The target is a MerR family transcriptional regulator from Aurantimonas, possibly just one domain of it. Its site is a largely helical surface, interrupted by short loops, that mixes nonpolar and charged side chains.

Target sequence: MNLAIGDLSRRTGVKIPTIRYYEEIGLLPAPPRSAGNRRLYGEAHLRRLGFVRHARELGFDIEAIRELLDLAGHPTRPCAKADEIATAHLADIDRKRSEEHTS

Starting nanobody: QVKLQQSGGGLVQPGGSLRLSCAASESTSIPLQTGWYRQAPGNQRELVATINLLGDTNYADSVKGRFTISRDNAKNTVYLQMNNLEPGDTAVYYCNLLIVDPRLRFSQYWGQGTQVTVSS

Modelled complex:
């Protein structure tokens, strides 16, 4: 998939100046260039921009969105967060079992 | 508070297919990661498949090429398409939802579980 910025804008509903702003601040990675030196946006840009727009609509600020994108982009960070939550869940189960044995 | 409602399990012959669904009641938070886990009797709960906020998927080696996780954001529903089922896939399947709100508060929810039985 190779989209010009106008096509990306139409598909996501995000205006071109806002897409450019997101590139400038690093929310959207710089796209590769065609032989004619035009920006070529792929499916990954489409999905990422769609997510950014959706999160903004839900009230997430730019810095929160940056943190979520960073977490999603690292192979170990979502696993570490999931493990942290799973560990807390298992500890709660063990506590309930211990309470049953002591009575 | 999010409620997860699972459906789609049952009894199927080896080589058959099933599709599991997990519908969430909450729309004001972002599903950072949604997934399917399974637990057979006497075993620990194991990861089956996940899909993250960008749509990237991850699969346990034992199900790669046979199972597909997908998401319908409009319905707040995640699916697990299970093809070419084997007796070793027999388990209770749980959906898991890790969500985040605009204040970056994380919460984890589990579905009620659905039985999948692969037997002739």
């Amino acid at each position: 998939m190779n989209l010009a910025i106008g096509d990306l804008s139409r598909r996501t509903g995000v205006k071109i100046p806002t897409i450019r702003y997101y590139e400038e601040i690093g929310l959207l990675p710089a796209p590769p260039r065609s032989a004619g030196n035009r920006r070529l946006y792929g499916e990954a840009h489409l999905r990422r921009l769609g997510f950014v727009r959706h999160a903004r609509e839900l009230g997430f600020d730019i810095e929160a969105i940056r943190e979520l994108l960073d977490l999603a982009g690292h192979p170990t960070r979502p696993c570490a967060k999931a493990d942290e939550i799973a560990t807390a869940h298992l500890a709660d189960i063990d506590r309930k079992r211990s309470e049953e044995h002591t009575s | 508070q999010v409620k997860l409602q699972q459906s789609g399990g049952g009894l199927v012959q080896p080589g058959g297919s099933l599709r599991l669904s997990c519908a969430a009641s909450e729309s004001t938070s972002i599903p950072l990661q949604t997934g399917w886990y399974r637990q057979a009797p006497g075993n620990q709960r194991e990861l089956v498949a996940t899909i993250n906020l960008l749509g990237d998927t991850n699969y346990a080696d034992s199900v790669k090429g046979r199972f597909t996780i997908s998401r319908d954001n409009a319905k707040n529903t995640v699916y697990l398409q299970m093809n070419n089922l084997e007796p070793g896939d027999t388990a209770v399947y749980y959906c898991n939802l890790l969500i985040v709100d605009p204040r970056l508060r994380f919460s984890q929810y589990w579905g009620q579980g659905t039985q999948v039985t692969v037997s002739s």

Numbering is sequential along each chain, with no antibody scheme, and all mutations are in the binder. Structures and effects on binding are computed estimates, presumably reasonable but never measured.

The starting design is the first lead. Its I30 (CDR1) and L53 and L54 (CDR2) surround target F51, while V100, P102, L104 and F106 (CDR3) cover the area around target F60, L68 and L71.

## Variant 1

With S27T+N52F+L53F+L104A, the binder is predicted to grip the target less well. The pose shifts, and the CDR2 phenylalanines add contacts with target P78 and L69. Binder A104, however, no longer reaches target A64 and L68, a loss that may outweigh those gains.

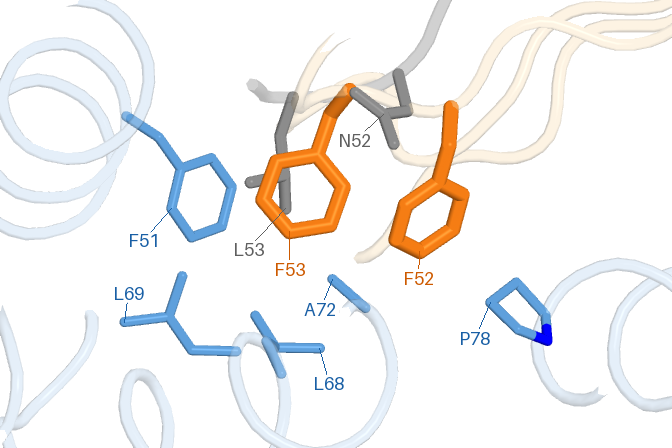
L53F and N52F beside target F51, L68, L69, A72 and P78, with old side chains gray, new ones orange and target residues blue. In every panel, a dashed line is a polar contact in that particular model; the discussion ignores those that don't recur across predictions.

## Variant 2

In the L53P+D101T+Q108S variant, the modelled hold is about unchanged, and the starting design remains the lead. Binder P53 keeps target F51 but gives up L68 and A72, while framework L47 picks up target C79. Binder positions 101 and 108 had only marginal contacts to lose.

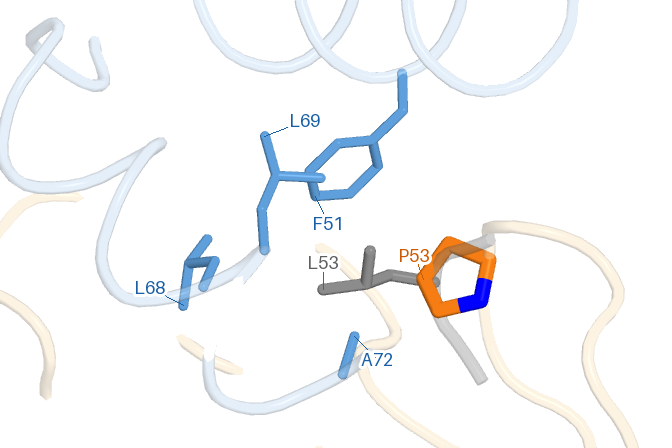
L53P beside target F51, L68, L69 and A72.

## Variant 3

What L54Y+L98R+Q108Y does to predicted binding is weaken it greatly, leaving no reliable pose. Binder L54 normally sits against target R48, F51 and L69, with a backbone hydrogen bond to R47. A ring may fit poorly there, but the new CDR3 charge could also be responsible.

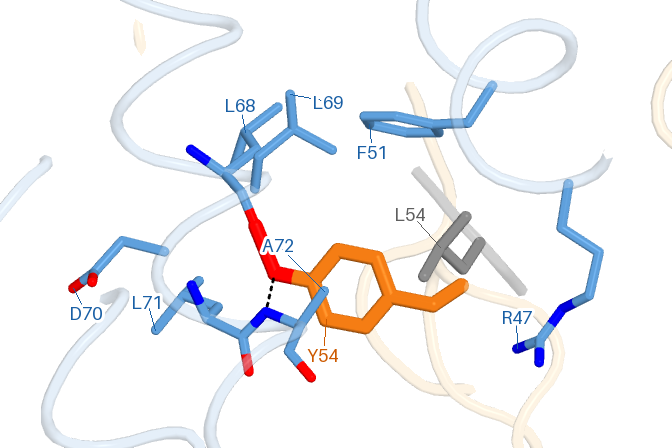
L54Y near target R47, F51 and L69.

## Variant 4

S27I+I30F+L53M+V100R lowers the predicted affinity sharply, and the binder cannot be placed with confidence. In the lead, binder I30 rests on target F51, A55, L58 and F60, and binder V100 on target F60 and L68. Extra bulk and an arginine plausibly suit this greasy patch badly.

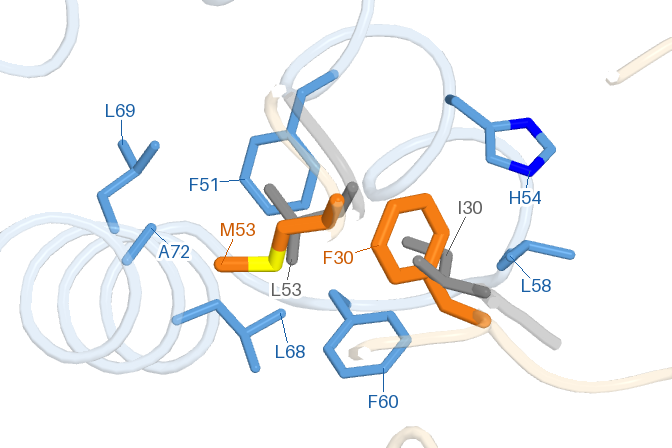
L53M and I30F near target F51, L58, F60 and L68.

## Variant 5

With L53F+L54Y+D101E+F106Y, the modelled grip is poorer. Binder F53 retains only target F51, whereas Y54 trades that contact for target A72 and keeps the backbone hydrogen bond. Binder Y106 adds target I85. Larger rings seem to rearrange the packing without improving it.

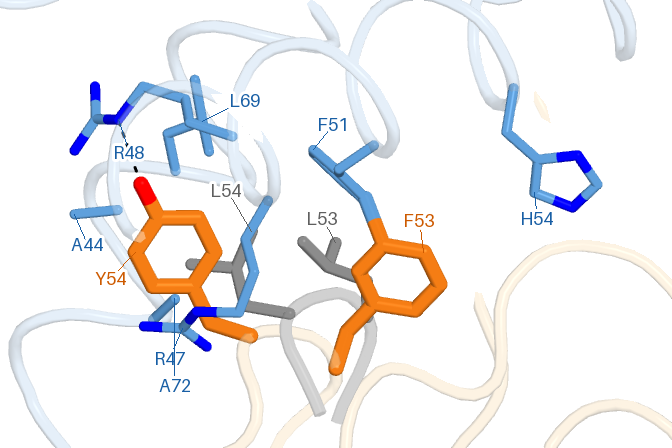
L54Y and L53F beside target R47, R48, F51, L69 and A72.

## Variant 6

In the I30V+G55T+D101V variant, the predicted hold is far weaker, with no dependable pose. Valine shortens the binder side chain lying between target F51 and F60, and threonine restricts a CDR2 glycine near target R47. Either could contribute.

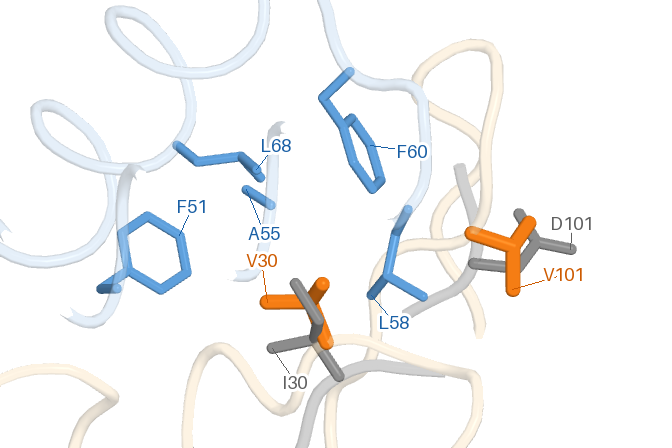
I30V and D101V near target F51, A55, L58 and F60.

## Variant 7

L53V+L54Q+Q108F is expected to weaken binding severely, and its placement is uncertain. Both CDR2 leucines that cover target F51 are replaced, one by a shorter residue and one by a polar one, which probably erodes the hydrophobic contact.

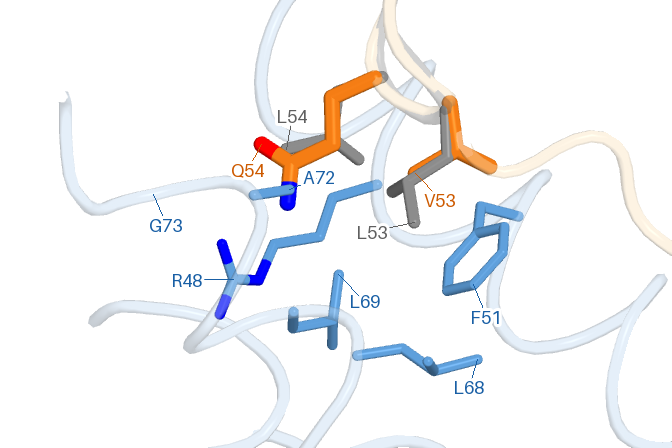
L54Q and L53V laid onto the earlier design's pose, near target R48, F51, L68 and L69.

## Variant 8

Through T28G+P31I+L32F+D101N, the predicted affinity rises, and this variant becomes the current lead. Binder L32 only grazed target L71, but in the shifted pose F32 lies against target L68, L71 and A72. Framework L47 also meets target C79. The other mutations add no contacts, so a ring covering this nonpolar helix face is the likeliest explanation, though it is not tested alone.

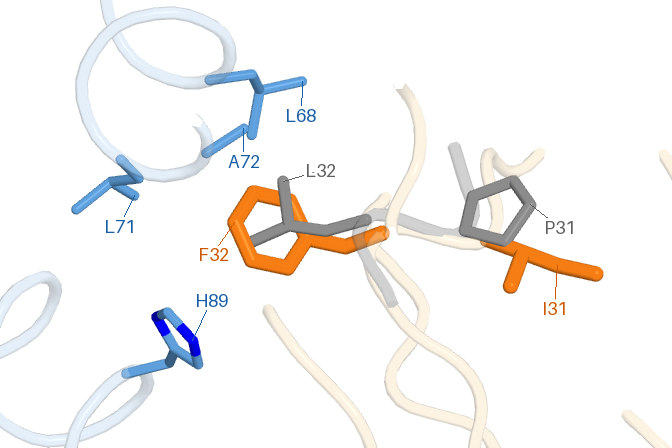
L32F and P31I near target L68, L71, A72 and H89.

## Variant 9

With G28Y+I30W+L104D, the computed grip is much worse than the current lead's. The pose moves, and binder W30 gains target H54 but loses F60. Binder D104 leaves target A64, E67 and L68, perhaps because a carboxylate suits neither nonpolar surface nor a neighboring glutamate. A new hydrogen bond from binder Q33 to the backbone of target P75 apparently cannot compensate.

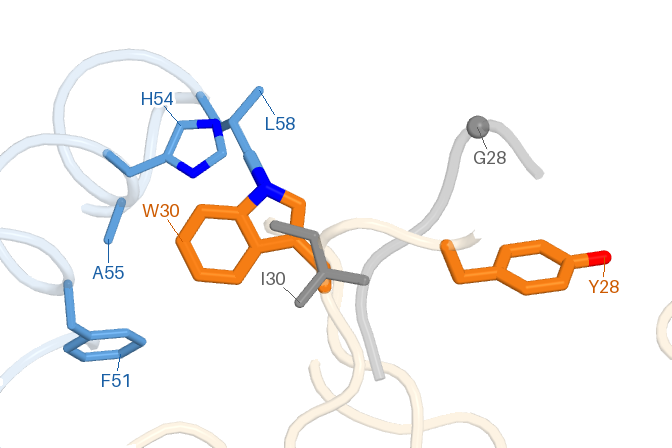
I30W and G28Y near target F51, H54, A55 and L58, with the old binder laid onto the new pose.

## Variant 10

In the F32L+D56G+P102A+Q108T variant, the predicted hold is weaker. Binder L32 keeps target L71 but loses L68 and A72, and binder A102 keeps target F60 but loses G59. Thinner packing in both places probably outweighs the new contact between binder T108 and target I85.

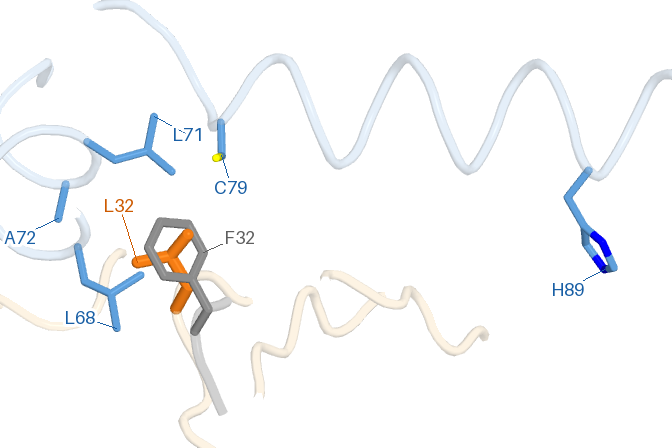
F32L near target L68, L71 and A72.

## Variant 11

What L54Y+L98K+V100I does to modelled binding is weaken it drastically, and no trustworthy pose emerges. As in variant 3, a tyrosine at binder position 54 accompanies a positive charge at 98. Variant 5 keeps a pose with Y54, which casts suspicion on the charge, although I100 might also crowd target F60 and L68.

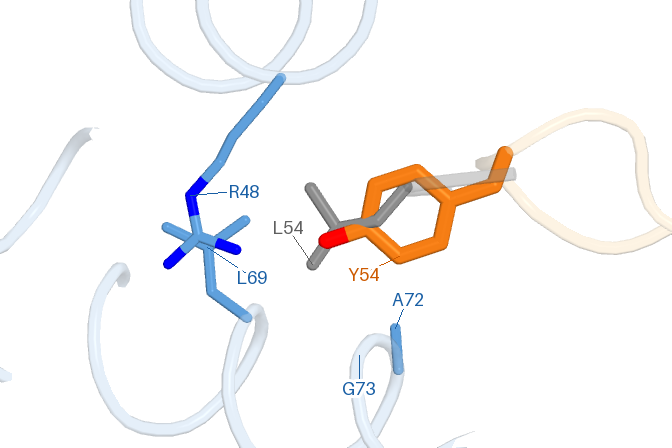
L54Y near target R48, L69 and A72.

## Variant 12

Q33N+N52V+P102F+L104E brings the predicted affinity down. Binder E104 keeps target A64, loses L68 and sits close to the like charge of E67, which is probably repulsive. Binder F102 loses target G59. The shifted pose does gain a salt bridge between binder D56 and target R47, apparently too little to make up the difference.

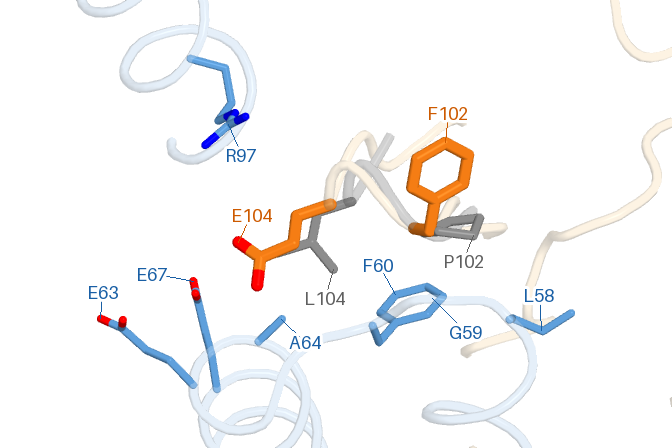
L104E and P102F near target G59, F60, A64 and E67.

## Variant 13

With F32L+N101D+R103S, the binder is expected to grip less well. Binder L32 again loses target L68 and A72 as the pose shifts. Position 101 still only brushes target F60 and 103 has no lasting contact either way, which strengthens the case for the phenylalanine without isolating it.

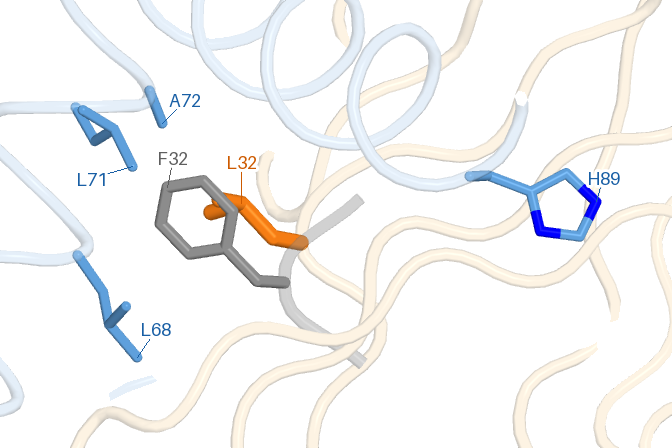
F32L beside target L68, L71, A72 and H89.

## Variant 14

In the F32L+V100D+N101S variant, the computed hold is far weaker and the pose is unresolved. Beyond removing the CDR1 ring, this puts an acid where binder V100 meets target F60 and L68. Burying a charge there is likely to be costly.

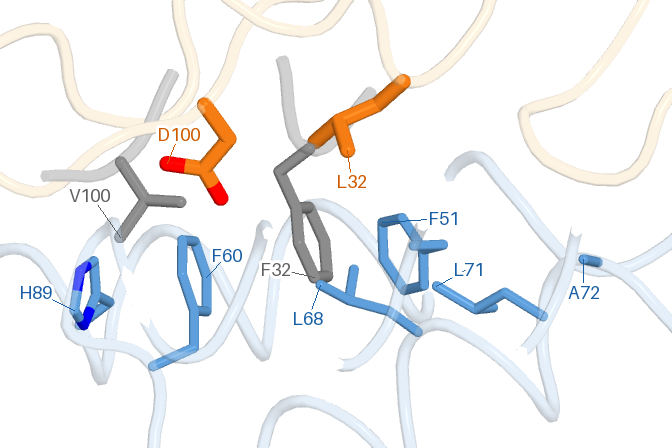
F32L and V100D near target F60, L68, L71 and A72.

## Variant 15

F32Y+L54I+L98Y+V100A is predicted to weaken binding. Binder Y32 loses target A72, and I54 swaps target L69 and A72 for R48 while keeping its backbone hydrogen bond. Binder A100 scarcely reaches target F60 and L68. Binder Y98 gains target C79 and A82, but the central losses seem to matter more.

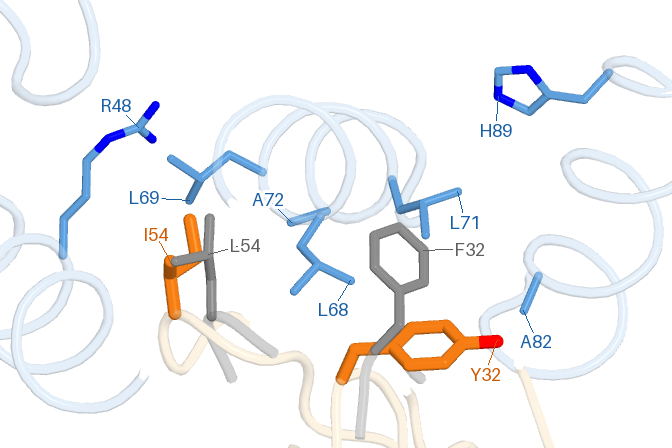
F32Y and L54I near target R48, L68, L69, L71 and A72.

## Variant 16

Through L98S+V100S+P102S, the modelled affinity falls. Binder S100 only skims target F60 and L68, and S102 loses target G59. Small polar side chains presumably cover this patch poorly, even though the shifted pose lets framework N73 form a backbone hydrogen bond with target H54.

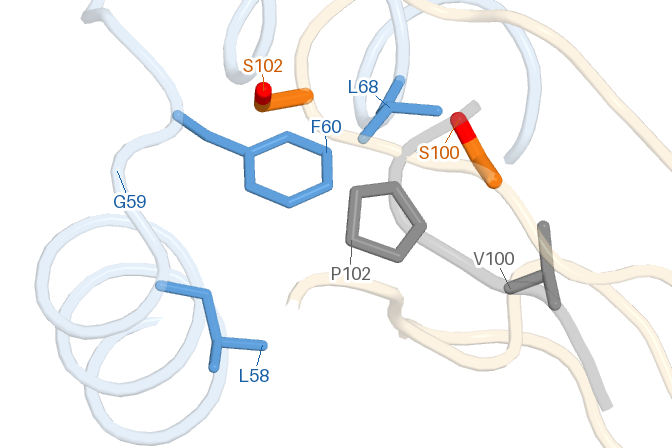
P102S and V100S near target L58, G59, F60 and L68.

## Variant 17

With S29V+T34A+I99L, the predicted grip improves, and this variant becomes the current lead. Binder V29 only grazes target L58, as serine did, and A34 and L99 make no lasting contact. Framework N73 now rests on target H54. The contacts do not clearly explain the gain, which may come from how the loops are held.

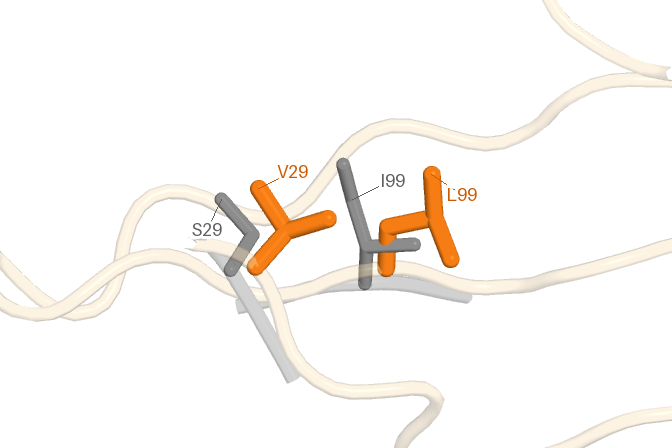
S29V and I99L, with no target residue close enough to be drawn.

## What the predictions favor

The best design overall is variant 17, which carries T28G+S29V+P31I+L32F+T34A+I99L+D101N. It is predicted to bind far better than the starting design, with a moderately confident interface.

Final sequence: QVKLQQSGGGLVQPGGSLRLSCAASESGVIIFQAGWYRQAPGNQRELVATINLLGDTNYADSVKGRFTISRDNAKNTVYLQMNNLEPGDTAVYYCNLLLVNPRLRFSQYWGQGTQVTVSS

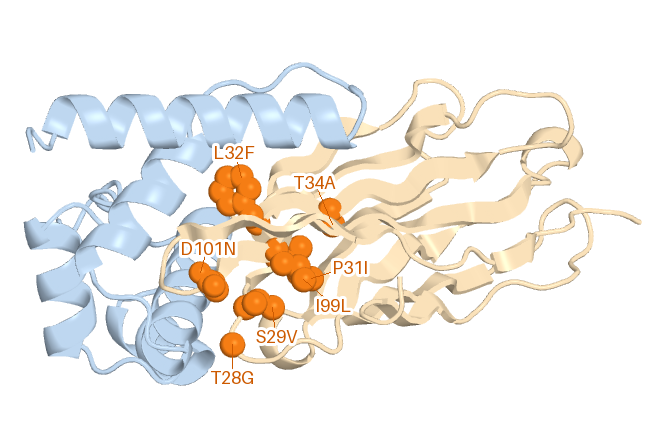
The whole final complex, with the target pale blue, the binder pale orange and side chains that differ from the start as orange spheres.

The predictions favor close nonpolar coverage of target F51, F60, L68, L71 and A72. In the binder, that means isoleucine at 30 spanning target F51 to F60, and phenylalanine at 32 on target L68, L71 and A72. CDR2 does well with leucines at 53 and 54, the latter making a backbone hydrogen bond to target R47, although proline appears tolerable at 53. In CDR3, the favored set is V100 on target F60 and L68, P102 on target G59 and F60, L104 on target A64, E67 and L68, and F106 on target L68 and I93.

The models argue against charge at binder positions 98 and 100, acids at 104 near target E67, and shrinking 30, 100, 102 or 104. Aromatics at binder positions 30, 53 and 54 also appear only in variants with weaker predicted binding. Because every variant combines mutations, each of these preferences remains an inference.